User: A tryptophan on a loop of the target, a PIN domain-containing protein from Moraxella nonliquefaciens, stands out at this site. How does the starting nanobody meet it?

Target sequence: MYLLDTHIVIWLAQEPQKLNERLKALPLNKSIKVYFSTVNLWEVTIKKALGKADFDIDVKLLYQHLIENWYVQLPVLSRHCLLVQNLPLYHKDPFDKLIIAQTMSENFTLITKDTIISQYPNLKLF

Starting nanobody, numbered sequentially along the chain: DVQLQESGGGLVQAGGSLRLSCAASGSTLSDYNVGWWRQAPGKEREFVARIFIDGDTELADSVKGRFTISIDSAENTLALQMNRLKPEDTAVYYCFAFDGKNYWGQGTQVTVSS

Folding the sequences together gives this model.
Amino acid sequence: MYLLDTHIVIWLAQEPQKLNERLKALPLNKSIKVYFSTVNLWEVTIKKALGKADFDIDVKLLYQHLIENWYVQLPVLSRHCLLVQNLPLYHKDPFDKLIIAQTMSENFTLITKDTIISQYPNLKLF
Amino acid sequence: DVQLQESGGGLVQAGGSLRLSCAASGSTLSDYNVGWWRQAPGKEREFVARIFIDGDTELADSVKGRFTISIDSAENTLALQMNRLKPEDTAVYYCFAFDGKNYWGQGTQVTVSS
Repeated sequence: MYLLDTHIVIWLAQEPQKLNERLKALPLNKSIKVYFSTVNLWEVTIKKALGKADFDIDVKLLYQHLIENWYVQLPVLSRHCLLVQNLPLYHKDPFDKLIIAQTMSENFTLITKDTIISQYPNLKLF
Repeated sequence: DVQLQESGGGLVQAGGSLRLSCAASGSTLSDYNVGWWRQAPGKEREFVARIFIDGDTELADSVKGRFTISIDSAENTLALQMNRLKPEDTAVYYCFAFDGKNYWGQGTQVTVSS
């Protein structure tokens, strides 16, 4: 089972040509679930509100697009938040930390372009 | 290919209930990811509820606790039980199936009066 980071979610909606074709084909396999986090949506909202986004996305339409393409919503649970305190301090961005914690907690494989991620032990990468 | 036909729509008072049904032909519905979408006049189509082939379900936040989605394997039908209906639930409801290709029903109108 896979979890998307926010950059991948944005590219799926706006620049799908930047994504690996193998990645885009994952949801077409009935045996595979590809999750997005509610944190992905929150991060997009915050970055737009602060004027720091390099994208122009309606978050409601982004959510509908993910569901329409059979991505699965992963809510934030207390066990995800609690696991964050055990993570090494490689990332300072709270959104990245929480997404990593969710990935580990659910034993998922993370889909990301972030090269720092290889420093996390026991984190499965796509 | 699967063919989908919705039924069970109609006019209901706020607080009431309706049960939508989607009959499938040409294939066994339990072999598909299946669901319901709705579209109100002048608005974007929105997700309501879905069942994955492994039996996992998702409902939109706006309908959780009020709607229930299920498959009747014997009848090869997808059902949407809608309780405590609100005027904002007024829409055309579409049955949807997915196997790598999208299959849509023709829609059934649900109108909730206050």

Reply: The structures and effects described here are computed, not measured, and real binding may differ. That tryptophan is the target's Trp70, and the binder's Asn33, Arg50, Phe52, Phe96 and Phe98 lie against it. Nearby, the binder's framework residues Trp37 and Phe47 cover the target's helical Ile67, while its Asp54 and Asp56 form salt bridges with the target's Lys33.

User: The first trial changes the binder's Phe52 to Tyr in CDR2 and Phe96 to Trp in CDR3. What happens?

Reply: The variant is a poorer predicted binder. Both phenylalanines lie against the target's Trp70, with Phe52 also reaching Lys33 and Val72. Larger, more polar rings may fit badly here, but no reliable pose emerges to show which is responsible.

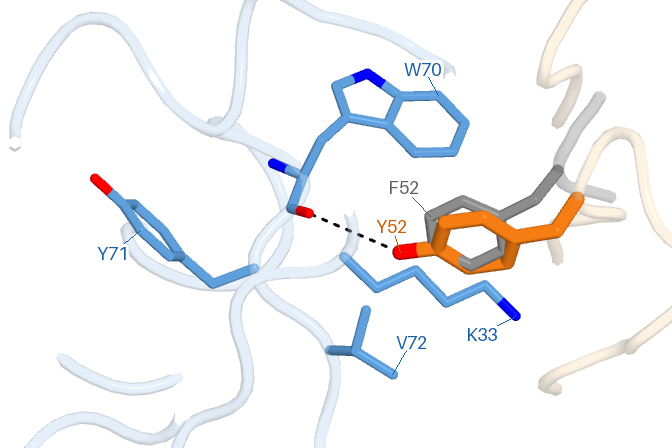
Phe52 to Tyr near the target's Lys33, Trp70 and Val72, with the old side chain gray, the new one orange and target residues blue. Throughout, dashed lines are the polar contacts of just the one model drawn; some don't hold up in repeat predictions, and the text doesn't count them.

User: What about Glu58 to Leu in CDR2 with Phe98 to Val in CDR3?

Reply: Computed binding goes down sharply, and the binder's placement becomes uncertain. Glu58 only grazes the target, whereas Phe98 rests on its Leu28 and Trp70. Valine may be too short to replace that ring, though either change could be at fault.

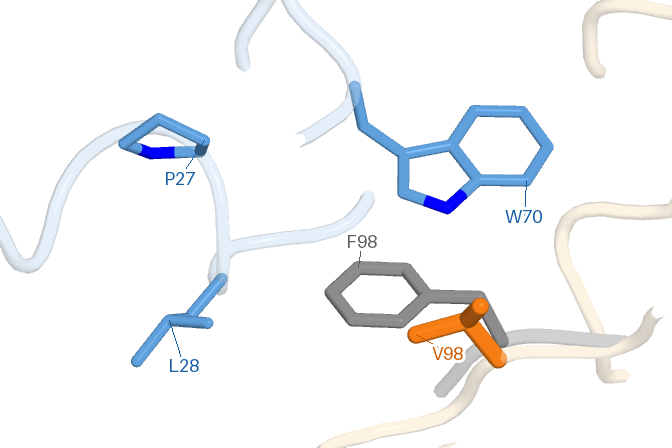
Phe98 to Val, overlaid on the earlier pose, near the target's Leu28 and Trp70.

User: And Phe98 to Leu alone?

Reply: This is a predicted gain and becomes the running best. Leucine keeps the nonpolar contacts with the target's Leu28 and Trp70. The binder's Asp99 gains a salt bridge to Lys30 and its Asn102 a hydrogen bond to Trp70, suggesting that the smaller side chain lets CDR3 settle differently.

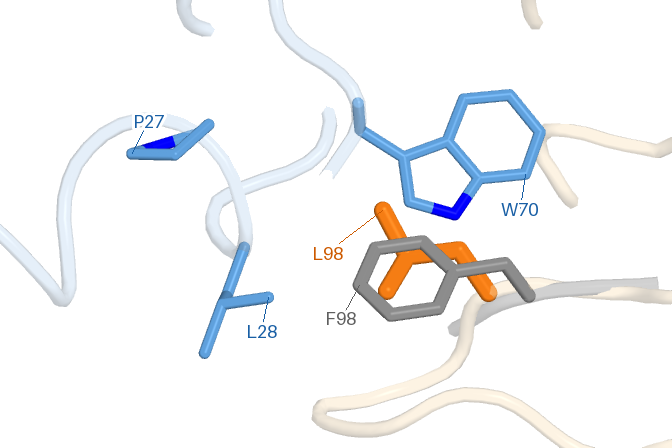
Phe98 to Leu beside the target's Pro27, Leu28 and Trp70.

User: How does Asn33 to Arg in CDR1 fare with Asn102 to Ser in CDR3?

Reply: The pair ranks better, and both changes join the running best. Asn33 simply lies against the target's Trp70; the longer arginine also reaches Lys30 and hydrogen-bonds to the backbone of Pro27 and Asn29. Ser102 gives up asparagine's hydrogen bonds to Glu68 and Trp70. The binder's Phe96 picks up Glu68, and Leu98 trades Leu28 for Asn69. Arginine looks the likelier contributor, but this trial cannot separate them.

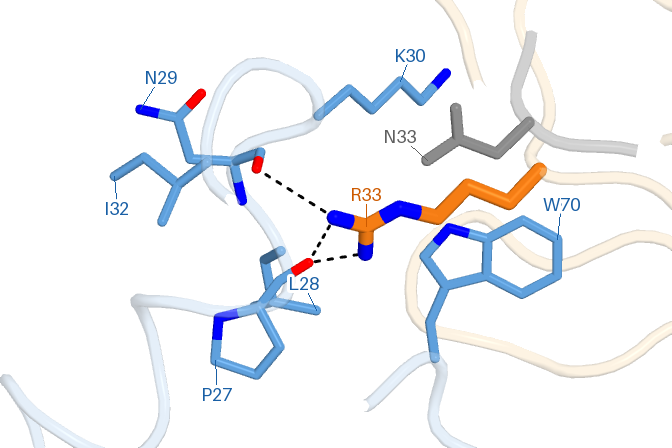
Asn33 to Arg among the target's Pro27, Asn29, Lys30 and Trp70.

User: What follows from Gly55 to Asp in CDR2 and Asp99 to Ser in CDR3?

Reply: A large predicted loss. Neither position holds a steady contact in the running best, and afterwards Ser99 merely brushes the target's Leu28. The binder's Asp54 loses its salt bridge to Lys33, and a backbone hydrogen bond to Lys30 moves from its Asp31 to Ser30. These shifts do not clearly explain so large a drop.

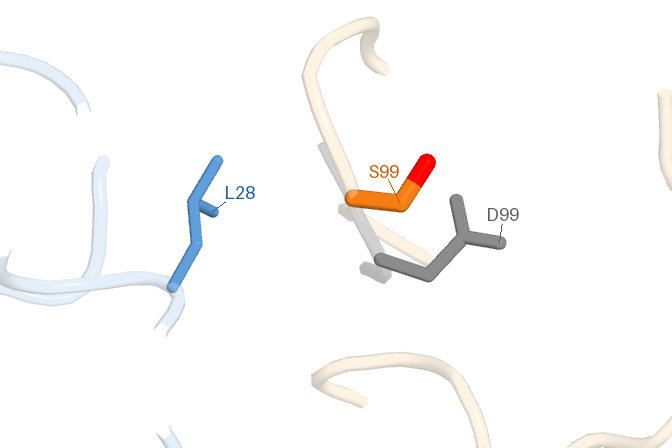
Asp99 to Ser near the target's Leu28.

User: What does Ile53 to Ser in CDR2 do?

Reply: Computed binding stays about level, so the change is not kept. Isoleucine leans on the target's Lys30, which serine hardly reaches. The binder's Ser30 gains a backbone hydrogen bond to that lysine, while Asp56 loses its salt bridge to Lys33. Bulk at position 53 seems dispensable.

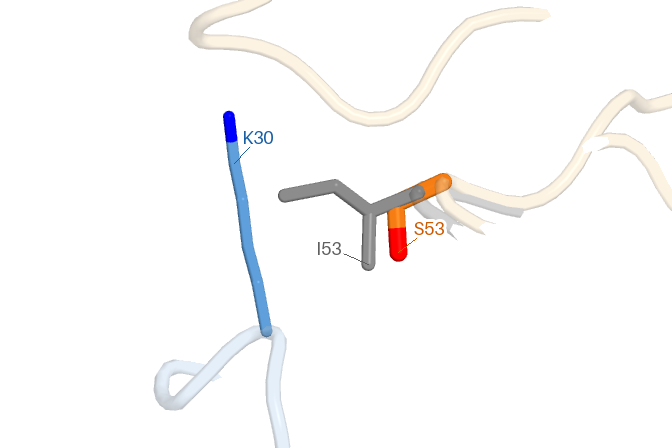
Ile53 to Ser beside the target's Lys30.

User: Suppose the binder's Arg33 goes to Glu and Leu98 to Ser?

Reply: The calculation strongly disfavors this and finds no dependable pose. Glutamate cannot donate arginine's hydrogen bonds to the target's backbone, and serine lacks the nonpolar surface that leucine presents to Trp70. Either could account for the loss.

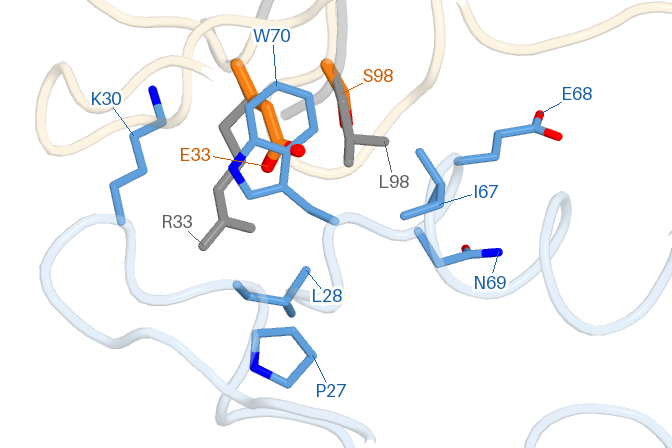
Arg33 to Glu and Leu98 to Ser, overlaid on the earlier pose, near the target's Pro27, Leu28, Lys30 and Trp70.

User: And the binder's Glu58 to Asp with Phe96 to Leu?

Reply: It ranks far worse, with the docking unresolved. Glu58 just skims the target's Gln73, while Phe96 sits against Glu68 and Trp70. Losing the flat ring is a plausible cause, but shortening the acid may matter too.

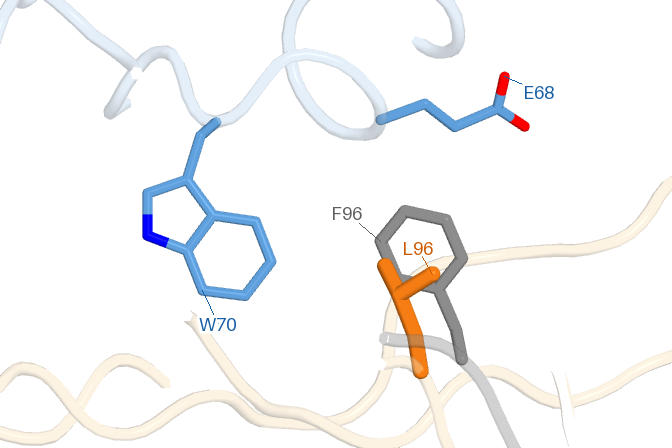
Phe96 to Leu near the target's Glu68 and Trp70.

User: What if Ile53 to Ser comes with Lys101 to Arg in CDR3?

Reply: The prediction is essentially unchanged, and the running best stands. Serine again draws back from the target's Lys30 as the binder's Ser30 gains a backbone hydrogen bond there. Neither lysine nor arginine at position 101 engages the target steadily.

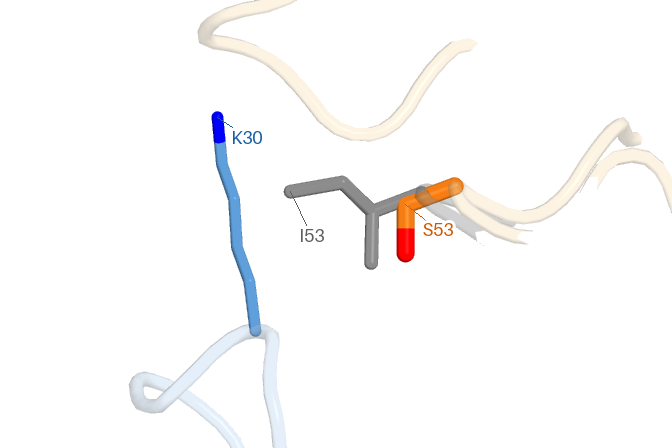
Ile53 to Ser next to the target's Lys30.

User: How about Tyr32 to Trp in CDR1 and Arg50 to Gly in CDR2?

Reply: This is a much poorer predicted binder, with no trustworthy placement. Tyr32 scarcely meets the target's Lys30, but Arg50 hydrogen-bonds to the backbone of Ile67 and Tyr71 and lies along Ile67 and Trp70. Glycine removes that whole side chain, the likelier cause, although the added tryptophan cannot be cleared.

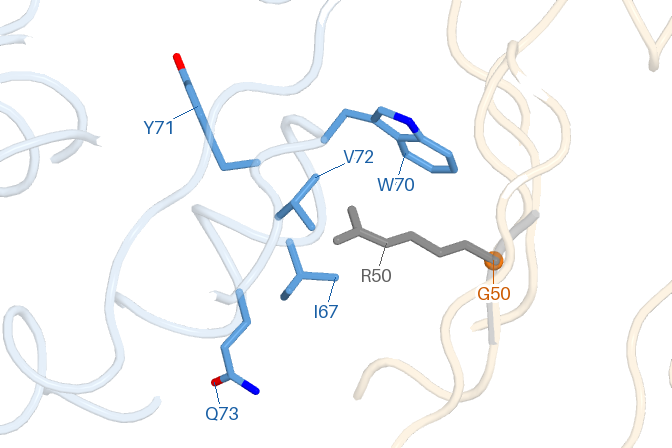
Arg50 to Gly, overlaid on the earlier pose, near the target's Ile67, Trp70 and Tyr71.

User: In CDR3, what comes of Gly100 to Trp with Ser102 to Tyr?

Reply: Computed binding falls steeply. The small originals only brush the target, Gly100 at Leu28 and Ser102 at Glu68. Bulky rings might crowd the interface or reshape the loop, but the modelled complex is too uncertain to tell.

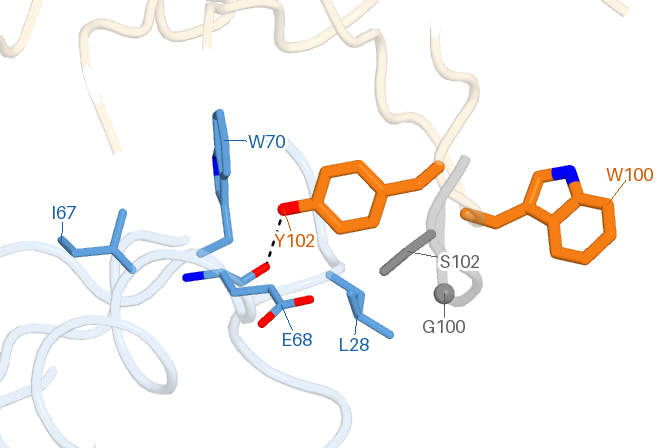
Gly100 to Trp and Ser102 to Tyr near the target's Leu28, Glu68 and Trp70.

User: And the binder's Arg50 to Leu by itself?

Reply: The predicted loss is large, and no convincing pose remains. Leucine offers nonpolar surface but cannot reproduce arginine's hydrogen bonds to the target's Ile67 and Tyr71 backbone. This isolates position 50 and suggests that arginine's reach and polar tip both matter.

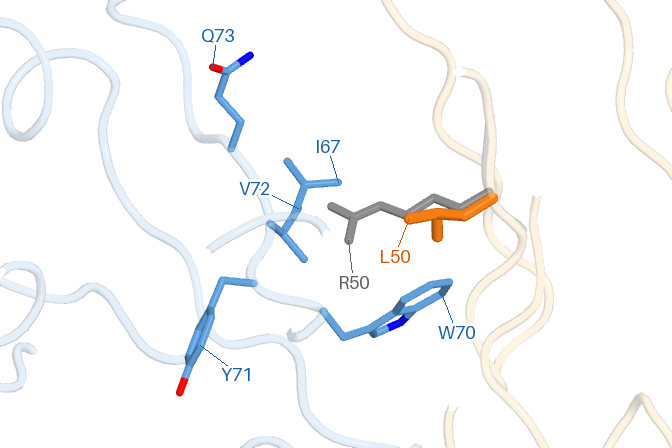
Arg50 to Leu, overlaid on the earlier pose, near the target's Ile67, Trp70 and Tyr71.

User: What about the binder's Arg50 to Val with Gly100 to Lys?

Reply: The pair ranks worse. Valine keeps none of arginine's contacts, and the pose shifts. Lys100 forms a backbone-to-backbone hydrogen bond with the target's Leu28, but the binder's Arg33 leaves Trp70 and its Glu44 approaches the like-charged Glu68. Arg50 appears to help hold the binder in register.

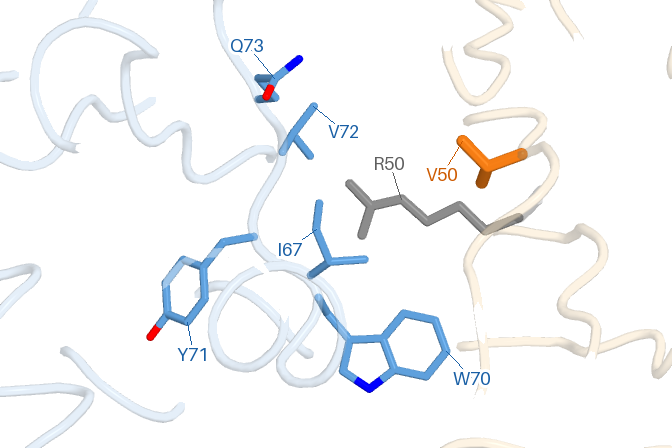
Arg50 to Val near the target's Ile67, Trp70 and Tyr71.

User: Does taking the binder's Leu98 back to Phe matter now?

Reply: It ranks about the same, so leucine stays. The ring keeps the target's Asn69 and Trp70 and adds Leu28, while the binder's Arg33 and Ser102 gain hydrogen bonds. Extra contacts bring no clear benefit, and leucine's earlier advantage seems to depend on the surrounding sequence.

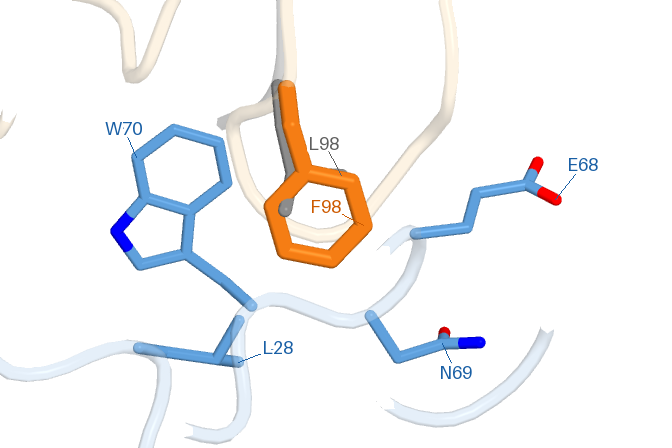
Leu98 to Phe among the target's Leu28, Asn69 and Trp70.

User: What happens when Ile53 to Ser and Gly55 to Asp are combined in CDR2?

Reply: The calculation favors the pair, which enters the running best. Neither new residue touches the target steadily, and isoleucine's contact with Lys30 disappears. The backbones of the binder's Ser30 and Tyr32 now hydrogen-bond to Lys30 in place of Asp31, Trp37 moves from Gln64 to Trp70, and Asp54 loses its salt bridge. Ser53 alone is neutral, so Asp55 appears to contribute, perhaps through loop shape. Its poor showing alongside Ser99 suggests that context matters.

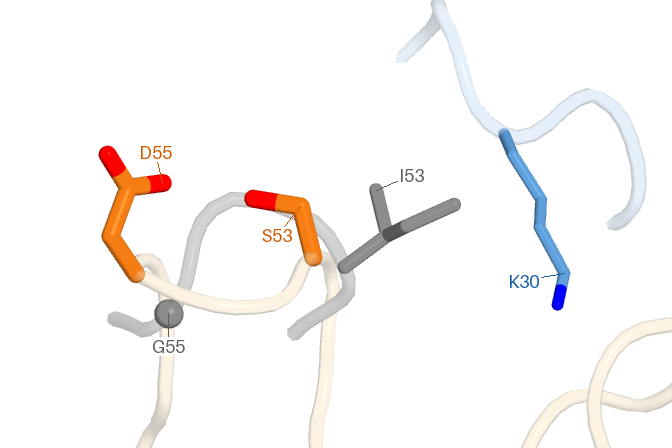
Ile53 to Ser and Gly55 to Asp, with the target's Lys30.

User: And the binder's Phe52 to Tyr on its own?

Reply: Computed binding goes down. Tyrosine still meets the target's Lys33 and Trp70 but loses Val72, and the binder's Trp37 and Leu98 slip off Trp70, although Ser102 gains a hydrogen bond to Glu68. The added hydroxyl probably disturbs a close nonpolar fit.

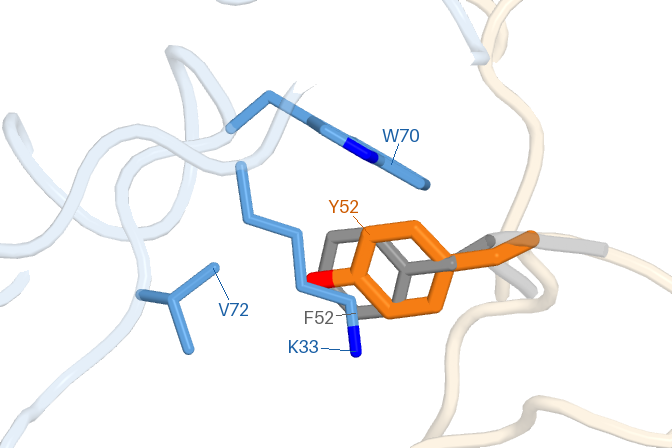
Phe52 to Tyr beside the target's Lys33, Trp70 and Val72.

User: What does Thr28 to Ser in CDR1 do?

Reply: It makes no appreciable difference to the prediction and is not kept. Neither side chain has a lasting contact with the target, so the missing methyl group presumably costs little.

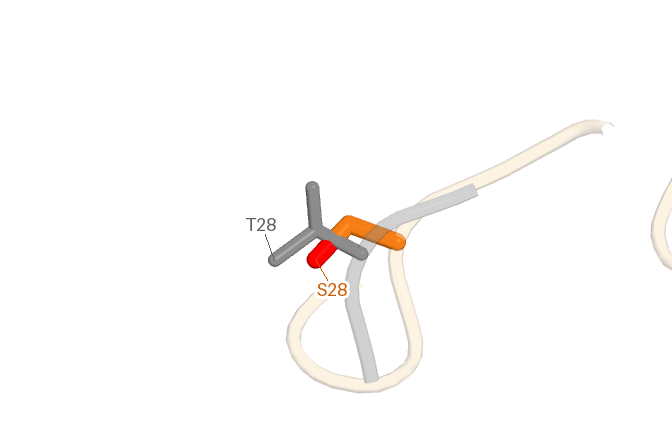
Thr28 to Ser, with no target residue close enough to draw.

User: And Asp31 to Tyr with Arg33 to Asn, both in CDR1?

Reply: The variant is heavily disfavored by the calculation. Position 31 only grazes the target's Lys30 either way. Asparagine keeps Trp70 but loses arginine's contact with Lys30 and its hydrogen bonds to the Pro27 and Asn29 backbone, and the binder's Trp37 also leaves Trp70. This points toward Arg33, though Tyr31 may share the blame.

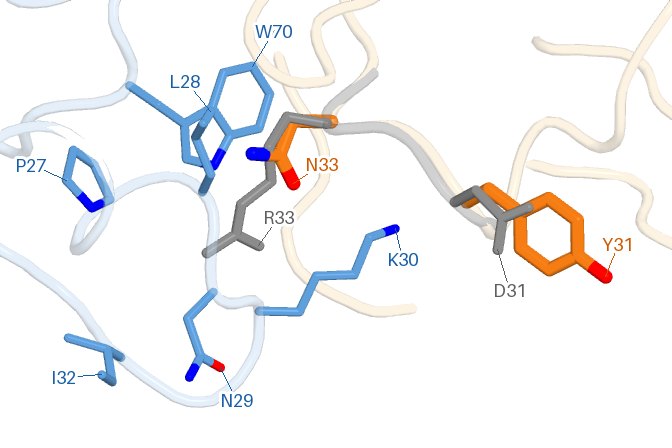
Arg33 to Asn and Asp31 to Tyr near the target's Pro27, Asn29, Lys30 and Trp70.

User: Which design comes out best overall, and what does this target want?

Reply: The best carries Asn33 to Arg, Ile53 to Ser, Gly55 to Asp, Phe98 to Leu and Asn102 to Ser. It is a far better predicted binder than the start, with a confidently modelled interface.

Final sequence: DVQLQESGGGLVQAGGSLRLSCAASGSTLSDYRVGWWRQAPGKEREFVARIFSDDDTELADSVKGRFTISIDSAENTLALQMNRLKPEDTAVYYCFALDGKSYWGQGTQVTVSS

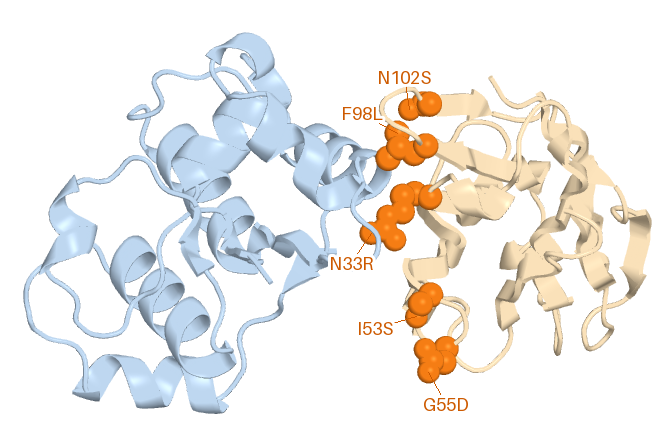
The whole final complex, with the target pale blue, the binder pale orange and side chains that differ from the start as orange spheres.

The predictions favor enclosing the target's Trp70 with nonpolar side chains: the binder's Trp37, Phe52, Phe96 and a leucine or phenylalanine at 98. They also favor long hydrogen-bond donors, with Arg50 reaching the target's Ile67 and Tyr71 backbone and Arg33 its Pro27 and Asn29 backbone. Around this core, the binder's Phe47 covers Ile67, Trp104 meets Glu68, Asp56 pairs with Lys33, and the CDR1 backbone holds Lys30. Ser53 with Asp55 seems to help indirectly.

The clearest things to avoid are replacing Arg50 with a shorter nonpolar residue and adding a hydroxyl to Phe52. On the weaker evidence of paired changes, the predictions also disfavor replacing Arg33 or Phe96, shrinking position 98 below leucine, and putting bulky rings at both 100 and 102.